The binder covered a long, mostly helical face of an ESAT-6-like protein from Clostridiaceae, where a strip of aliphatic and aromatic side chains ran between charged and polar ones.

Target sequence: MEGQLKVTPQDLISTSSDFRGKGNSVQSLTQEMLSLVAGLSGSWEGDASGAYTKKFADLSGDITKINNKIKEHVEDLQEMARQYQTAEDANTEAHNAMSSTYID

The starting design was a 78-residue minibinder with three helices: DDLDDLIDENEENIDEAKKAAKKYLKKKGFDDKLIKKLNKIIKKLKKIIFVDGLKKLKKEYKKLKKKFKKLKKKKKKR

A model of the two together, with the target as the first chain:
């Protein structure tokens, strides 16, 4: 079948699932990183500990922005799948109504 | 706030965090094992975000969204 321009709800959901998986991995690794940094910071004293901790807190904030955007893309893909299904259902109803009128 | 912009911006920040870890931990004499563990986590994050996954998925998302908008217009016009 020539499906280059075809989009299915399954394609949209599959891509959303891939986005969600990547987001979950990023979140898990970020938490592991922050736990390790917190442990290391508790092992030393002084001004360098503060500067070091701030660098990783800033990075964590930036990764959080990426994860929020991933969630937006997941939701957008899932909404597109719902709209596709709703449009297909409405199109089927219109087609059935037209078939009845056509027979008339 | 585009995901591509956030990804590009963060590549520099993650590299700077890696440099900071090397500089400050080595200066304080911390165990190389802990530094290596932190660097491994950072490497995995870079791989997921920049190399294998997220940029490719963003391209697929844009492709699907463009195709979906075309398909929706076609069905409304019928």
């Amino acid at each position: 079948m020539e499906g280059q321009l075809k989009v299915t709800p399954q394609d949209l959901i599959s891509t959303s699932s891939d986005f969600r998986g990547k987001g979950n991995s990023v979140q898990s690794l970020t938490q592991e990183m922050l736990s390790l940094v917190a442990g290391l910071s508790g092992s030393w004293e002084g001004d360098a500990s503060g500067a070091y901790t701030k660098k990783f807190a800033d990075l964590s904030g930036d990764i959080t922005k990426i994860n929020n955007k991933i969630k937006e893309h997941v939701e957008d893909l899932q909404e597109m799948a719902r709209q596709y299904q709703t449009a297909e259902d409405a199109n089927t109803e219109a087609h059935n109504a037209m078939s009845s009128t056509y027979i008339d | 706030d585009d995901l591509d912009d956030l990804i590009d911006e963060n590549e520099e920040n993650i590299d700077e965090a890696k440099k900071a870890a090397k500089k400050y931990l080595k200066k304080k004499g911390f165990d190389d094992k802990l530094i290596k563990k932190l660097n491994k986590i950072i490497k995995k994050l870079k791989k997921i975000i920049f190399v294998d996954g997220l940029k490719k998925l963003k391209k697929e998302y844009k492709k699907l969204k463009k195709k979906f908008k075309k398909l929706k217009k076609k069905k409304k016009k019928r």

All structures and shifts in binding described here came from computation, not experiment. Each trial made substitutions in the incumbent, the best design up to that point.

## Trial 1: Y61F

With Y61F, the modelled interface deteriorated sharply, and the starting design stayed. The helix 3 tyrosine had rested against target F19, H73, D76 and L77 and hydrogen-bonded to D76. Phenylalanine lacks the hydroxyl for that bond, but the variant could not be placed reliably on the target, so the cause remained uncertain.

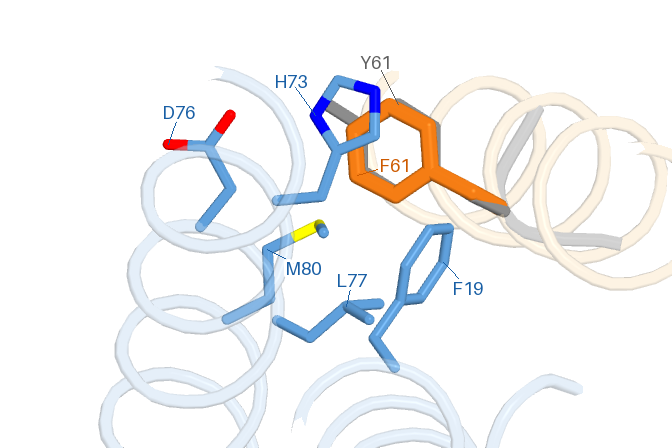
Y61F near target F19, H73, D76 and L77, with the old side chain gray, the new one orange and target residues blue. Each close-up shows one of several predicted models, with close polar atoms joined by dashes; some don't hold up in repeat predictions, and the text doesn't count them.

## Trial 2: I7L+L34I+I49L+L64Y

Computed binding went up with I7L+L34I+I49L+L64Y, which became the incumbent. Binder L7 and L49 settled against target I66 and V26 respectively, which the isoleucines had only grazed, while I34 kept target L40. In helix 3, Y64 covered target V7, L12 and T15 but gave up D11, and binder E60 gained a hydrogen bond to T15. Better nonpolar fit may have outweighed some packing lost elsewhere, though no substitution could be credited alone.

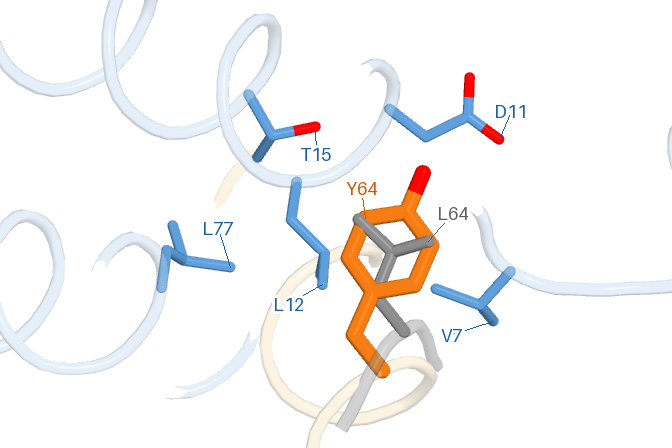
L64Y beside target V7, D11, L12 and T15.

## Trial 3: A20L+F30L+L38E+Y64P

A20L+F30L+L38E+Y64P made the modelled interaction much weaker and was dropped. Binder E38 hydrogen-bonded to target Y52 but put a charge against nonpolar L36 and F56. Binder P64 retained only target V7, and proline tends to disrupt helices. Either seemed a likelier liability than L20, still on target K55, or L30, which shifted from target L40 to W44.

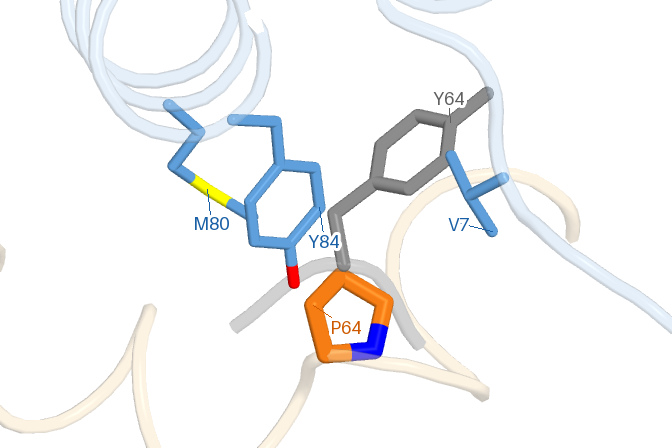
Y64P near target V7, M80 and Y84, with the old binder laid onto the new pose.

## Trial 4: A20I

On its own, A20I improved the modelled interface and was carried forward. This helix 1 position lay against target K55 before and after, so no new partner explained the gain. The larger side chain plausibly covered more of the lysine's hydrocarbon stem.

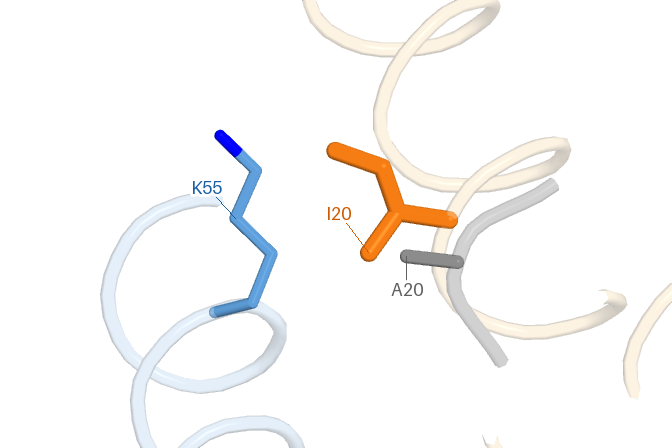
A20I next to target K55.

## Trial 5: A21Y+L38F+L57Y+E60D

After A21Y+L38F+L57Y+E60D, computed binding went down steeply, and the incumbent stood. Binder positions 21 and 38 both lost target F56, suggesting that aromatic rings were too bulky for the space around it. In helix 3, Y57 added a hydrogen bond to target D18 and D60 remained marginal, while Y61 lost target F19.

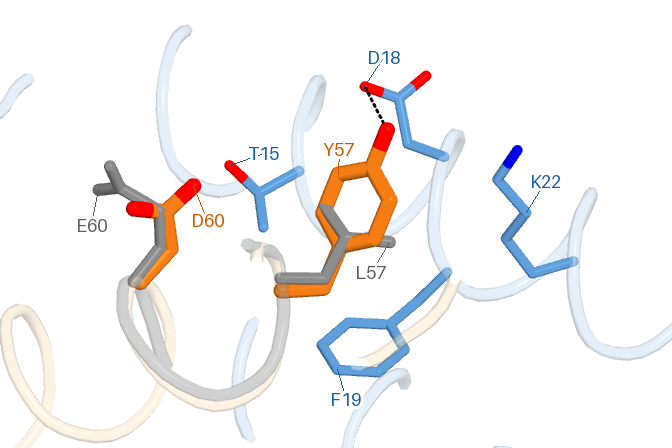
L57Y and E60D alongside target T15, D18, F19 and K22.

## Trial 6: K28Y+Y64L

The modelled interaction got weaker with K28Y+Y64L, and neither was kept. Binder position 28 traded a salt bridge with target D47 for packing against W44 and A48. Position 64 returned to leucine and regained target D11, while binder K65 lost its packing against target D76. The result fitted a preference for tyrosine at 64 without isolating it.

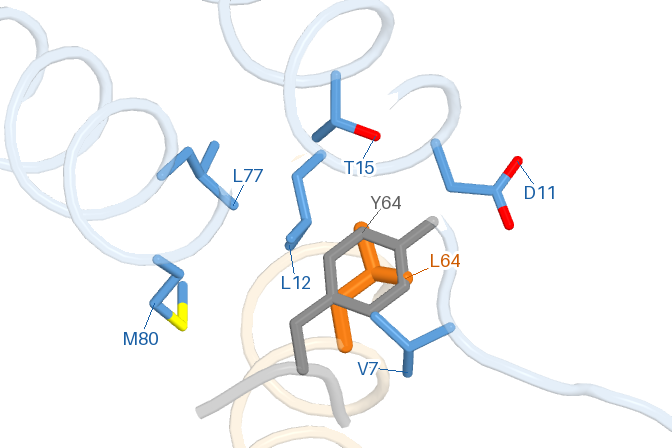
Y64L among target V7, D11, L12 and T15.

## Trial 7: L25M+K28N+K37Q+I41T

L25M+K28N+K37Q+I41T left computed binding about level, so the incumbent remained. In helix 2, Q37 and T41 both hydrogen-bonded to target E32, and binder M25 reached target W44. Binder N28 gave up the salt bridge to target D47. These changes may have cancelled, or each may have mattered little.

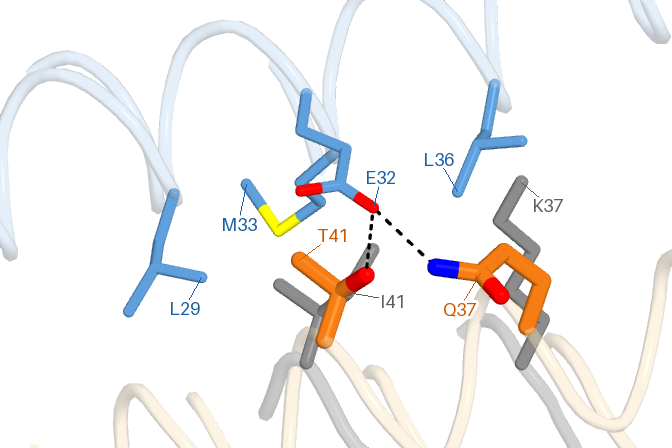
I41T and K37Q with target L29, E32, M33 and L36.

## Trial 8: A21G+Y24E+L57F+K65V

Under A21G+Y24E+L57F+K65V, the modelled interface deteriorated badly, and the set was discarded. Binder G21 lost target F56, and glycine may also have loosened helix 1. Binder E24 offered target Y52 a charge in place of a ring. In helix 3, F57 lost target D18 and V65 could not form the salt bridge to target D76, so the blame could have been shared.

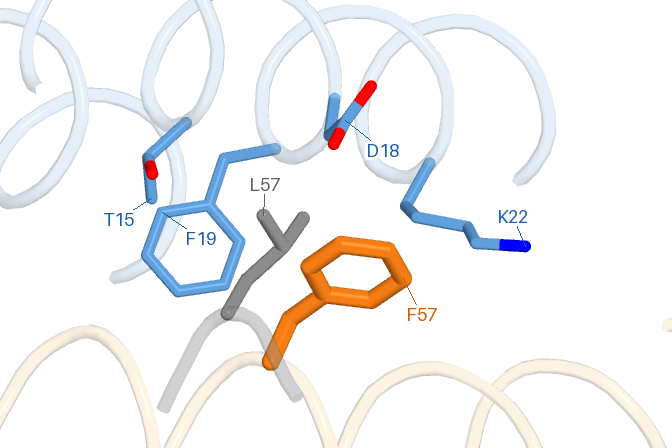
L57F near target T15, D18, F19 and K22.

## Trial 9: N13K+K28H

The modelled interaction was essentially unchanged by N13K+K28H, which was not adopted. Binder K13 formed a salt bridge with target D62, which the asparagine had only brushed, while H28 lost the one with target D47. Helix 1 may simply have swapped one ion pair for another of similar worth.

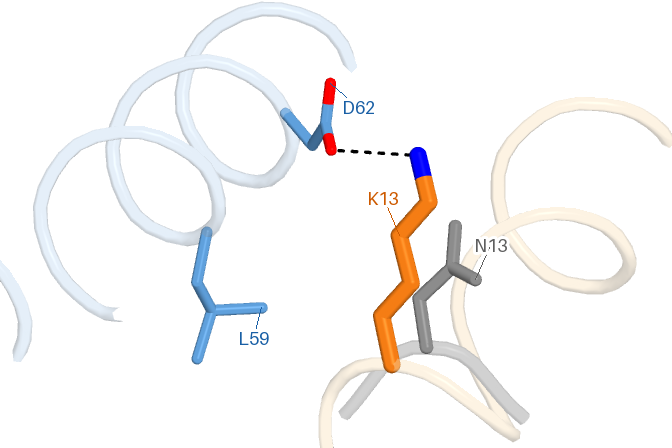
N13K beside target L59 and D62.

## Trial 10: Y24E+I41V+I48N+Y61R

Y24E+I41V+I48N+Y61R sent computed binding down and was set aside. Binder R61 made a salt bridge with target D76 but lost F19, and binder N48 only skimmed target K22 and V26, where isoleucine had packed. Binder V41 kept its partners, and E24 added a hydrogen bond to target Y52. The new polar contacts apparently did not repay the lost nonpolar cover.

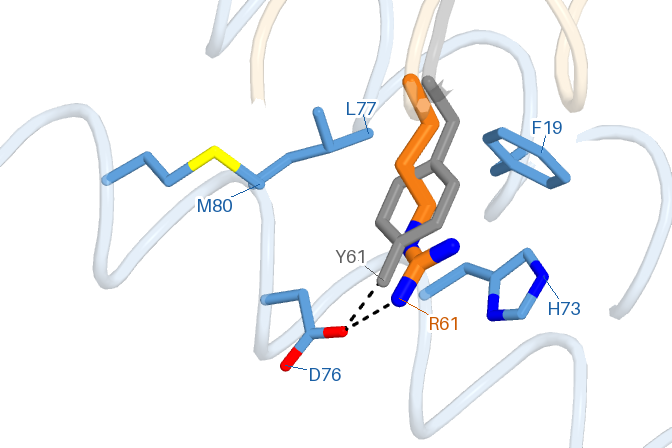
Y61R with target F19, H73, D76 and L77.

## Trial 11: N13G+L57F+K58R+F68Y

With N13G+L57F+K58R+F68Y, the modelled interaction got weaker, leaving the incumbent in place. The contacts did not explain this well: binder F57 added target K22, Y68 kept target M80, Q83 and Y84, and positions 13 and 58 had scarcely touched the target anyway. Glycine within helix 1 was one possible cost.

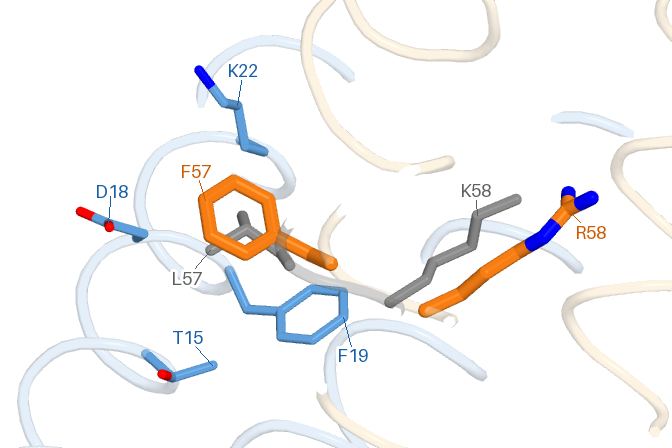
L57F and K58R near target D18, F19 and K22.

## Trial 12: D2P+L25K

The pair D2P+L25K caused the modelled interface to deteriorate and was rejected. Near the binder's N terminus, P2 lost the salt bridge to target K69. In helix 1, leucine had lain against target L40, whereas K25 found no stable partner. Either loss could have contributed.

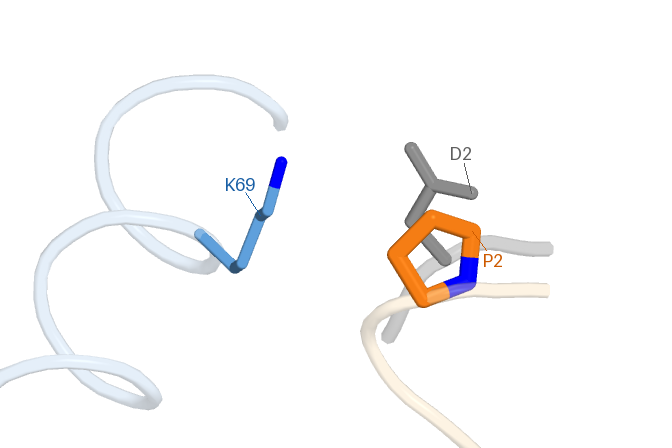
D2P next to target K69.

## Trial 13: D1Q+I41T

D1Q+I41T made the modelled interaction stronger, giving a new incumbent. Binder Q1 formed a backbone hydrogen bond with target K69, while D2 lost its salt bridge to that lysine. Binder T41 met target L29, E32 and M33, just as isoleucine had. The terminal rearrangement may have helped, or threonine may have suited the partly polar site, but the two were not separated.

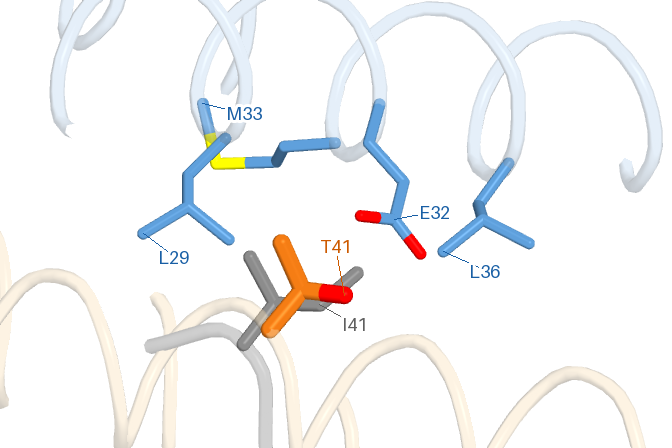
I41T alongside target L29, E32, M33 and L36.

## Trial 14: D2T+Y61F

Computed binding hardly moved with D2T+Y61F, and the incumbent held. Binder T2 had no lasting contact, while F61 kept target F19, H73, D76 and L77 without the hydrogen bond. In contrast to trial 1, the ring appeared sufficient here, so the hydroxyl's value probably depended on the surrounding sequence.

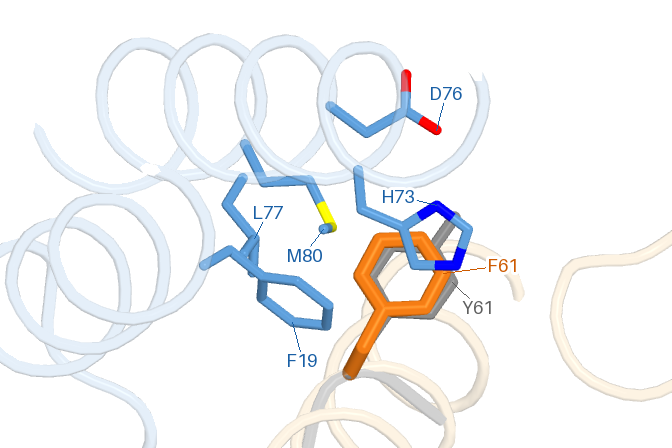
Y61F among target F19, H73, D76 and L77.

## Trial 15: L25M+I34L+I48R+L54M

L25M+I34L+I48R+L54M produced a comparable modelled interface and was not retained. Binder R48 exchanged packing for hydrogen bonds with target K22 and S25, and binder L34 spread onto target L36 and G39. Those contacts perhaps offset the withdrawal of binder M25 from target L40 and of binder M54 from target F19 and I70.

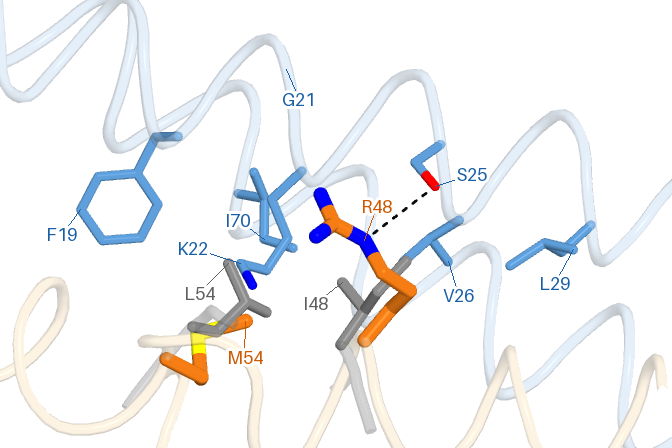
I48R and L54M near target F19, K22, S25, V26 and I70.

## Trial 16: I42L

I42L made no clear difference to computed binding and was left out. The helix 2 leucine kept target F56 and added M33, while binder T41 lost target E32. The site seemed to accept either isomer.

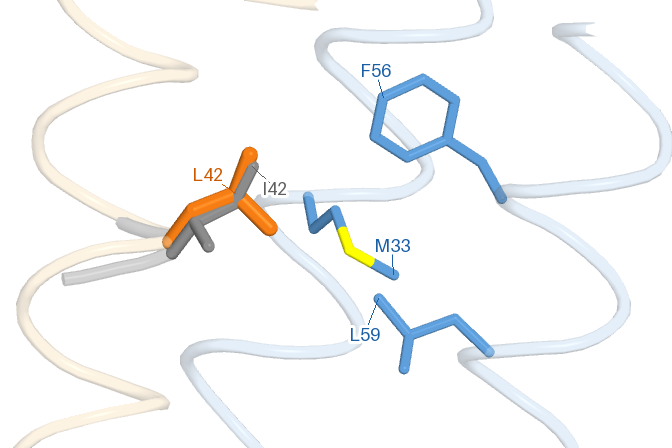
I42L beside target M33, F56 and L59.

## What the predictions favored

The best design came from trial 13 and carried D1Q+I7L+A20I+L34I+I41T+I49L+L64Y. Its modelled interaction was far stronger than that of the start, and its interface was predicted with confidence.

Final sequence: QDLDDLLDENEENIDEAKKIAKKYLKKKGFDDKIIKKLNKTIKKLKKILFVDGLKKLKKEYKKYKKKFKKLKKKKKKR

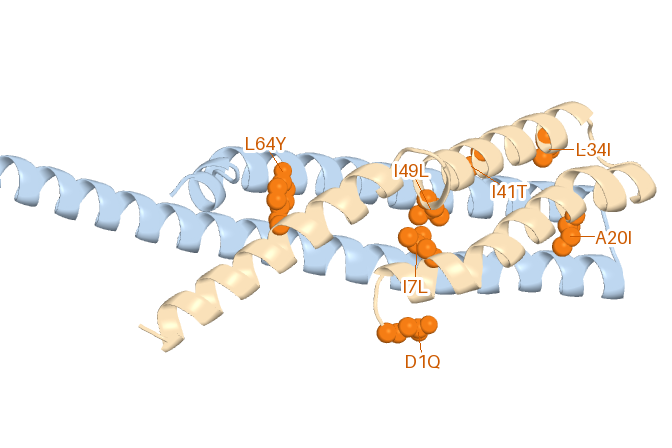
The whole final complex, with the target pale blue, the binder pale orange and side chains that differ from the start as orange spheres.

The predictions favored nonpolar cover along the whole target strip. Around target F56, that meant small A17 and A21 with aliphatic I20, L38 and I42 on the binder, A20I being the only gain traced to a single substitution. Binder L7 covered target I66, L45 and L49 met target V26, and L25, F30 and I34 gathered around target L40. Helix 3 supplied aromatic rings: Y61 against target F19 and H73, Y64 against target V7 and L12, and F68 against target M80 and Y84. Polar partners lined the edges, with binder Q1, E16, E60 and K65 meeting target K69, K55, T15 and D76 respectively.

Judging from combined substitutions, the predictions disfavored glycine or proline within helices, bulky rings at binder positions 21 and 38, and charges at 24, 25, 38 or 61. Aromatics at 57 also appeared only in designs that fared worse. Extra hydrogen bonds or salt bridges often brought no computed gain, particularly when nonpolar packing was lost alongside them.